The target is FliS from Nitrospirota, a flagellar secretion chaperone of the family that holds flagellin before its export. The site is a largely helical surface on which hydrophobic side chains lie beside charged ones and short stretches of loop.

Target sequence: MDITQYKKTVLVTTDRVQIVYMLYEGALNHLKIARKKIENGDMISKGQHFSKATLIISELSNVLDMEKGGEISRNLRSLYEYVLQRLLYANLNNDIKAIEDSERVIETLKSGWKEMMEGIKQKQPDNRVRVGA

The starting design was a 65-residue minibinder that met this surface with two helices and a C-terminal loop.

Starting sequence: SDEEKKEELISIMNRVIEVLRRMLEAEAEGDDDLLDELDEELDKLKKKLPKAIKNFFVDNPEAFF

Co-folded model of the target and the binder:
Amino acid sequence: MDITQYKKTVLVTTDRVQIVYMLYEGALNHLKIARKKIENGDMISKGQHFSKATLIISELSNVLDMEKGGEISRNLRSLYEYVLQRLLYANLNNDIKAIEDSERVIETLKSGWKEMMEGIKQKQPDNRVRVGA
Amino acid sequence: SDEEKKEELISIMNRVIEVLRRMLEAEAEGDDDLLDELDEELDKLKKKLPKAIKNFFVDNPEAFF
């Protein structure tokens, strides 16, 4: 692999990490809204936001590459399956604690993706361009 | 090494998965003391997991993607 191809591979990987991070944020935002809808008694909108969070996590689980990722991908799938189970329970029972259980896992994974993004940027030394105002 | 970082990540993930499973069981049984212990362990793992993800994937960005 030449240097240009290596740089393209790193850039594509960085974009994928950013997309996953944004999907975690999206799922958390939907759960924040779903919680408010439970409090307001708006069960239709609550269900729509649970469905959107569920679709996000389900898609993240579906795109895992089990050959490349091996046991790490299997463990990620197990974590996503836990989240999906808790989201289903929370939606059926309007259970705030089950929302929080799901959010706790998603937040932890999101923090890992954030750390990964920041670590990749540190290895790419093009962040020193700072022009004064 | 990369293998040590991979094994560390897998180990932490396995422990998170096990703790989450046990918390569901403890909740179903009403064992509040066990839930408190498991919650404390999960808090420690919550701090370790993001760093373990970074440590492995910073040097292995193509391993998943």

All structures and outcomes described here are computed predictions that have not been verified by measurement. Each candidate was made from, and compared with, the best design up to that point, called the working design.

## Candidate 1: position 13

The first edit put glutamine in place of Met13, which lay in the binder's first helix against the target's Ile72, Asn75 and Leu76. It was predicted to be tolerated, with no clear gain, and was not kept. Gln13 lost Leu76 but hydrogen-bonded to Asn75 and the backbone of Ile72, so polar bonding may have offset the lost hydrophobic packing.

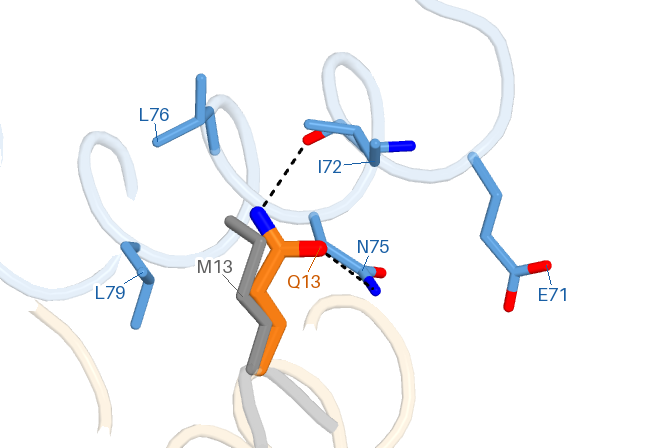
Glutamine (orange) in place of the binder's Met13 (gray), with target residues including Ile72, Asn75 and Leu76 in blue. The close-ups each come from a single predicted structure, whose polar contacts are dashed; some don't hold up in repeat predictions, and the text doesn't count them.

## Candidate 2: positions 9 and 13

This candidate had tyrosine in place of Leu9 and alanine in place of Met13. Both old residues touched the target's Ile72 from the first helix, and Met13 also reached Asn75 and Leu76. The pair was predicted to be severely damaging and was dropped. The binder could not be placed reliably on the target, leaving no contacts to explain the result.

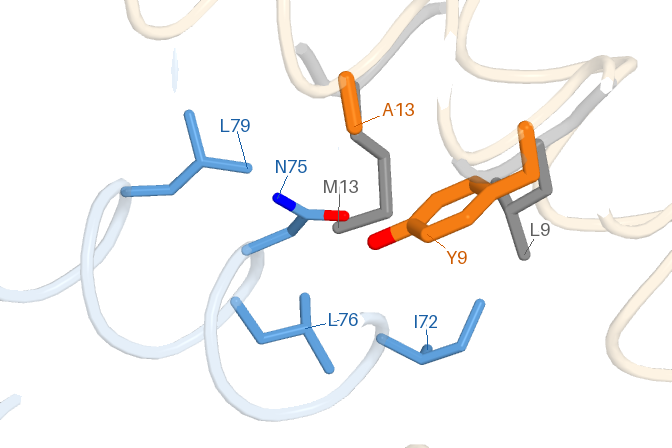
Tyrosine in place of Leu9 and alanine in place of Met13, with the target's Ile72, Asn75, Leu76 and Leu79.

## Candidate 3: position 9

Next came tyrosine alone in place of Leu9, beside the target's Ile72. The candidate was expected to be a much weaker binder and was discarded. Tyr9 still touched Ile72, so the contacts did not explain the drop, although a bulky aromatic ring may fit here less well than leucine.

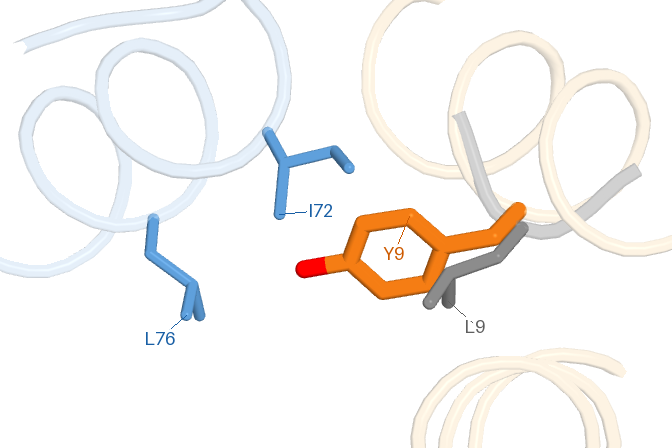
Tyrosine in place of Leu9, with the target's Ile72 and Leu76.

## Candidate 4: position 9

Lysine in place of Leu9 changed the same contact with the target's Ile72. The edit was predicted to be highly damaging and was not kept. No dependable bound arrangement emerged. A charge plausibly suits isoleucine poorly, and together with the tyrosine result this suggested a preference for a moderately sized aliphatic side chain.

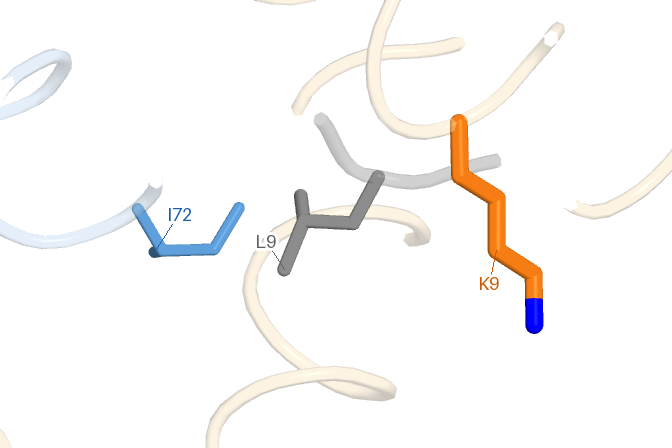
Lysine in place of Leu9, with the target's Ile72.

## Candidate 5: position 50

In the binder's second helix, lysine went in place of Pro50, which rested on the target's Thr108 and Ser111. A far weaker binder was expected, and the starting design stayed. Lys50 touched Ser111, Gly112 and Glu115, but left Thr108 and made no salt bridge. In this setting, it may have given up a compact fit without gaining a charge pair.

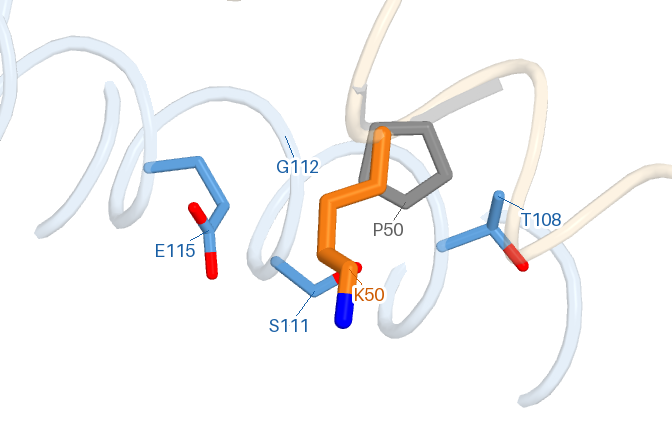
Lysine in place of Pro50, with the target's Thr108, Ser111, Gly112 and Glu115.

## Candidate 6: position 64

The binder's loop received leucine in place of Phe64, whose ring lay against the target's Ile72, Ser73 and Leu76. This was predicted to be advantageous, and the candidate became the working design. The leucine met the target's Trp113 instead, suggesting that a smaller hydrophobic side chain let the loop settle against a different part of the surface.

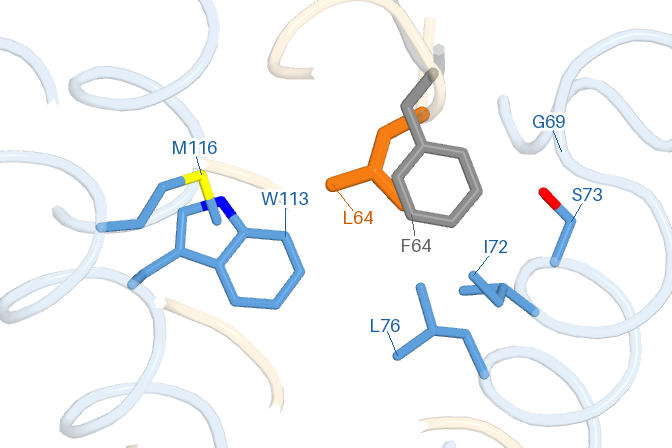
Leucine in place of Phe64, with the target's Ile72, Ser73, Leu76 and Trp113.

## Candidate 7: positions 27, 51 and 57

The edits were methionine in place of Glu27 in the first helix and, in the second, threonine in place of Lys51 and glutamate in place of Phe57. On the target, Glu27 had formed a salt bridge with Arg86 near the like-charged Asp101, Lys51 had grazed Glu115, and Phe57 had contacted Ile72 and Met116.

The combination was predicted to be severely damaging and was dropped. The binder shifted, Met27 touched Asp101, and neither Thr51 nor Glu57 held a lasting contact. Losing the salt bridge or the aromatic packing could have mattered, but their effects were not separated.

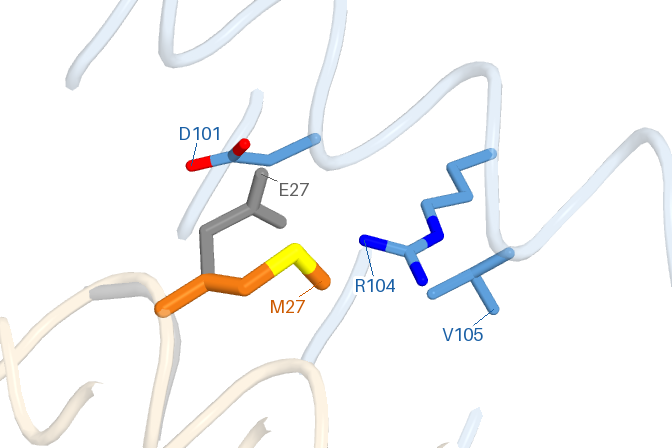
Methionine in place of Glu27, with the old binder overlaid on the new pose beside the target's Asp101, Arg104 and Val105.

## Candidate 8: positions 49 and 57

The second helix took alanine in place of Leu49, which touched the target's Thr108, and asparagine in place of Phe57, which touched its Ile72 and Met116. This candidate was expected to be a much weaker binder and was set aside. Its position on the target was uncertain. Both edits removed hydrophobic bulk, a possible cause that could not be assigned to either alone.

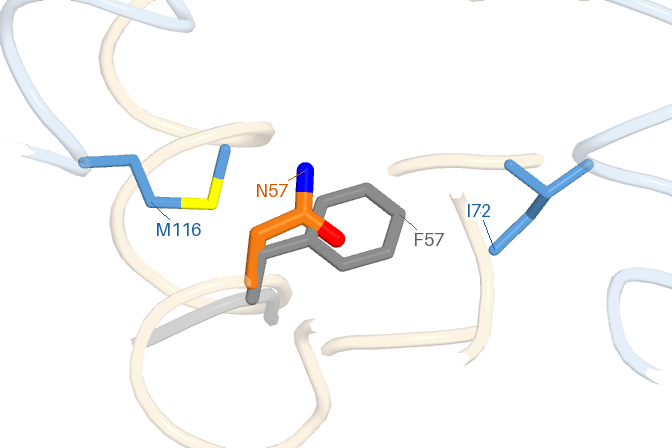
Asparagine in place of Phe57, with the target's Ile72 and Met116.

## Candidate 9: positions 9, 10 and 61

Tryptophan in place of Leu9 came with tyrosine in place of Ile10 and leucine in place of Pro61. Leu9 had touched the target's Ile72, Ile10 its Glu71 and Ile72, and Pro61, in the loop, its Thr13. Predicted to be highly damaging, the set was not adopted. No trustworthy complex was obtained, so crowding of Ile72 by the new rings remained only a possibility.

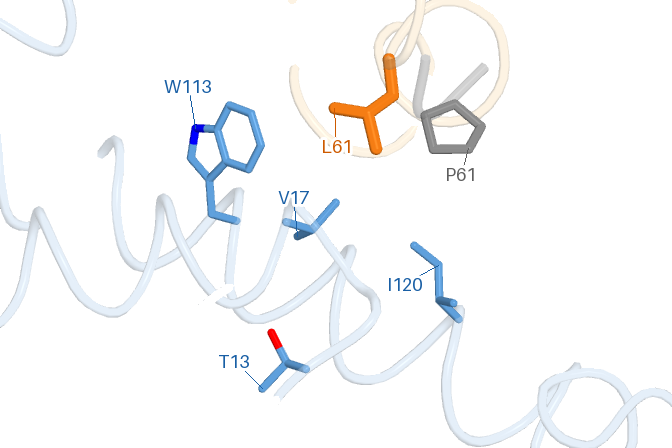
Leucine in place of Pro61, with the target's Thr13, Val17, Trp113 and Ile120.

## Candidate 10: position 10

Here the sole edit was tyrosine in place of Ile10, next to the target's Glu71 and Ile72. The result was expected to be a far weaker binder and was discarded. Tyr10 kept both neighbours and added Asn75, so the contacts offered no clear explanation. As at position 9, an aliphatic shape may suit this patch better than a ring.

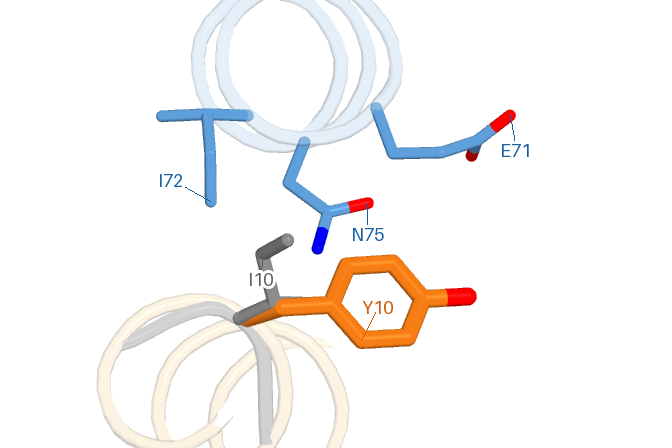
Tyrosine in place of Ile10, with the target's Glu71, Ile72 and Asn75.

## Candidate 11: positions 24, 46 and 57

The binder's helices received lysine in place of Leu24, glutamine in place of Lys46 and proline in place of Phe57. On the target, Leu24 had lain against Tyr82 and Arg86, Lys46 against Thr108 near the like-charged Arg104, and Phe57 against Ile72 and Met116.

These edits were predicted to be very damaging and were dropped. Gln46 hydrogen-bonded to Arg104 and Thr108, but Lys24 only brushed the target's Gln85, Pro57 made no stable contact, and the binder's Glu27 lost its bridge to Arg86. Lost packing, perhaps with helix strain from proline, probably outweighed the new bonds.

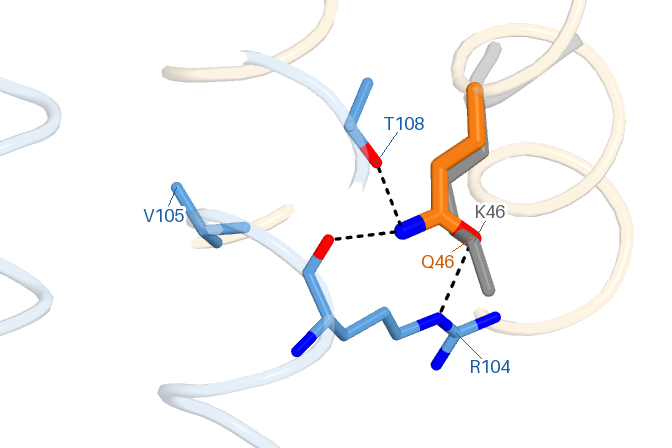
Glutamine in place of Lys46, with the target's Arg104, Val105 and Thr108.

## Candidate 12: positions 50, 58 and 65

This candidate carried lysine in place of Pro50 and isoleucine in place of both Val58 and Phe65. Pro50 had touched the target's Thr108 and Ser111, and Val58, late in the second helix, its Gly119 and Lys123. The terminal Phe65 had contacted the target's Arg16 and Val20, with a backbone hydrogen bond to Lys68.

A much weaker binder was expected, so the working design stood. Lys50 again reached Glu115 without a salt bridge, Ile58 added the target's Ile120, and Ile65 retained only Arg16. The lysine may have repeated its earlier cost, and a loosened terminus could have added to it.

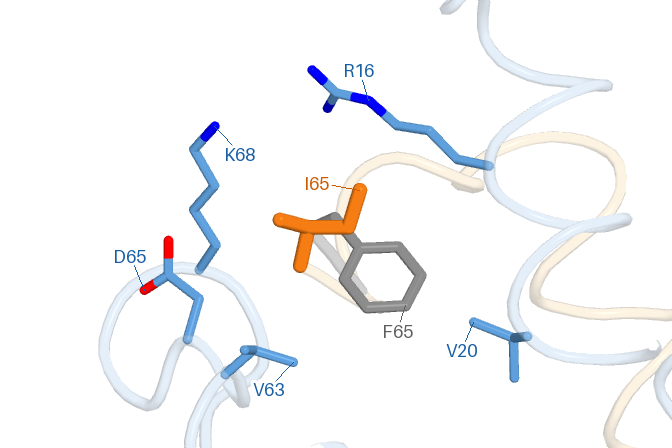
Isoleucine in place of Phe65, with the target's Arg16, Val20 and Lys68.

## Candidate 13: positions 20, 58 and 62

Glutamine in place of Leu20 accompanied isoleucine in place of Val58 and tyrosine in place of Glu62. From the first helix, Leu20 had met the target's Tyr82 and Val105. Val58 had met its Gly119 and Lys123, while Glu62 in the loop had only skimmed Thr9, Thr13 and Lys68.

The set was predicted to be advantageous, and all three edits entered the working design. Gln20 kept Tyr82, Ile58 kept valine's partners, and Tyr62 made a backbone hydrogen bond to Lys68. The binder's Leu64 now touched the target's own Leu64 and bonded backbone to backbone with its Asp65, although the bridge from the binder's Glu27 to Arg86 was lost. A better-seated loop may explain the gain, but no single edit could be credited.

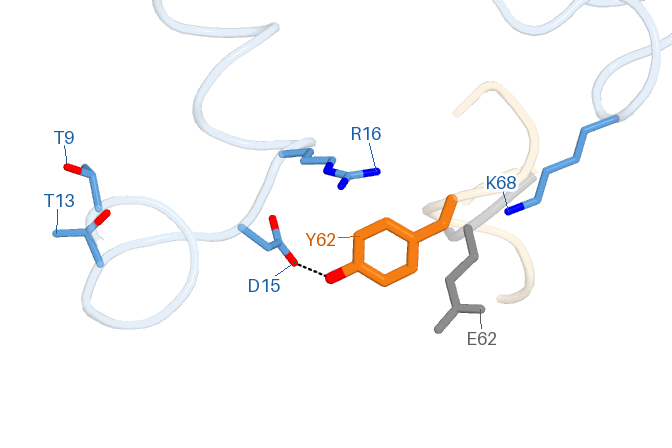
Tyrosine in place of Glu62, with the target's Thr9, Thr13, Asp15 and Lys68.

## Candidate 14: position 46

Leucine went in place of Lys46, which touched the target's Val105 and Thr108 close to the positive Arg104. The edit was predicted to be tolerated, changing little, and was not kept. Leu46 lay against Arg104 and Thr108, and the binder's Glu27 regained its bridge to Arg86. Removing the charge repulsion was apparently not enough by itself.

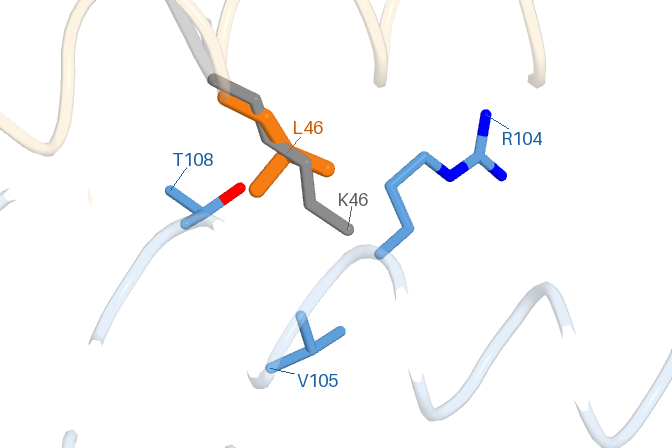
Leucine in place of Lys46, with the target's Arg104, Val105 and Thr108.

## Candidate 15: positions 46 and 50

Leucine in place of Lys46 was now paired with lysine in place of Pro50. Lys46 had sat by the target's Arg104, Val105 and Thr108, and Pro50 on its Thr108 and Ser111. This candidate was expected to be a stronger binder and became the working design.

Leu46 again met Arg104 and Thr108, while Lys50 touched Ser111 and this time formed a salt bridge with the target's Glu115. Since Leu46 alone had been neutral, the gain appeared to need Lys50. Both earlier candidates with Lys50 had retained Lys46, one helical turn away, so removing that neighbouring charge may have let the bridge form. The other edits adopted in between could also have contributed.

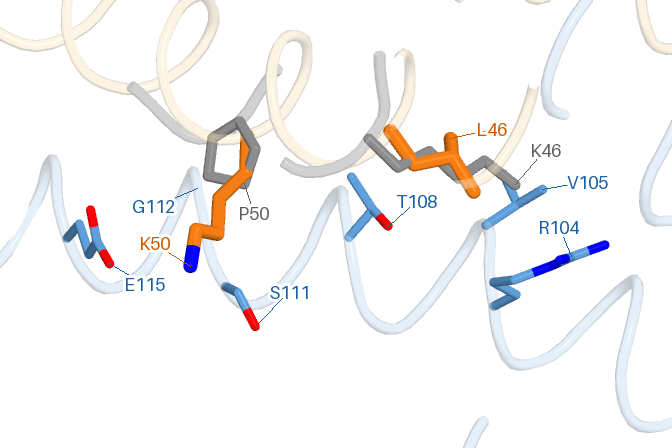
Leucine in place of Lys46 and lysine in place of Pro50, with the target's Arg104, Thr108, Ser111 and Glu115.

## Candidate 16: positions 10 and 65

The edits were leucine in place of Ile10, which touched the target's Glu71 and Ile72, and methionine in place of Phe65, which touched its Arg16, Val20 and Trp113 and made a backbone bond to Lys68. They were predicted to be tolerated, without clear benefit, and were not adopted. Leu10 kept the same partners, and Met65 exchanged only Val20 for Val17. These conservative hydrophobic replacements probably preserved the fit.

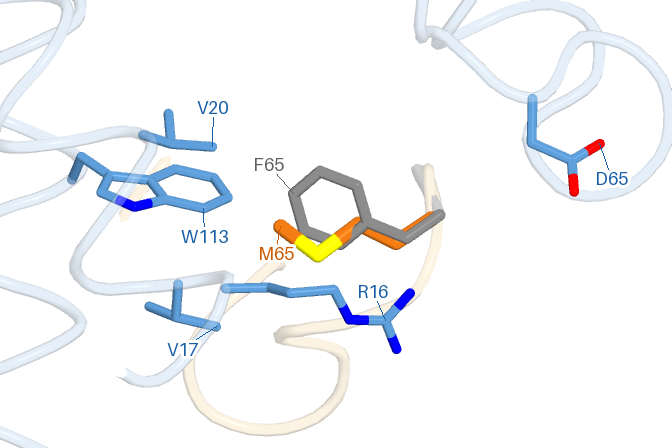
Methionine in place of Phe65, with the target's Arg16, Val17, Val20 and Trp113.

## The final design

Candidate 15 was the best overall and was expected to be a far stronger binder than the starting design. It carried Gln20, Leu46, Lys50, Ile58, Tyr62 and Leu64.

Final sequence: SDEEKKEELISIMNRVIEVQRRMLEAEAEGDDDLLDELDEELDKLLKKLKKAIKNFFIDNPYALF

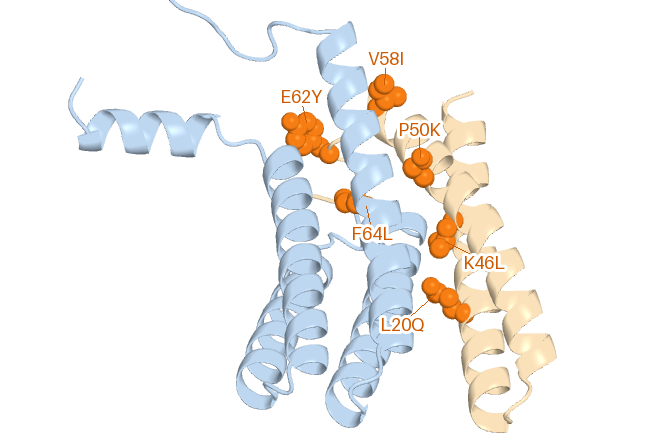
The whole final complex, with the target in pale blue, the binder in pale orange and side chains that differ from the start as orange spheres.

## What this target wants

On the binder's first helix, the predictions favored medium-sized aliphatic residues at positions 9 and 10, against the target's Ile72. They disfavored tyrosine at either position and lysine at 9, whereas position 13 accepted methionine or glutamine. Further along, the binder's Asn14 bonded to the target's Asn75, Ile17 covered Leu79, Gln20 and Leu24 met Tyr82, and Glu27 paired with Arg86.

On the second helix, the favored design matched charges, setting the binder's Asp39 and Asp43 against the target's Arg104, Lys50 against Glu115, and Asp59 against Lys123. Lysine at 50 was favored only alongside leucine at 46. Phe57, finally lying against the target's Trp113 and Met116, appeared worth keeping, though it was only ever replaced together with other residues.

In the loop, the predictions favored leucine at 64 against the target's Trp113, phenylalanine or methionine at 65 against Arg16, and backbone hydrogen bonds to the target's Asp65, Lys68 and Gly69. Overall, they argued against stripping out several hydrophobic contacts at once, and against assuming that a larger side chain or an extra contact makes a better design.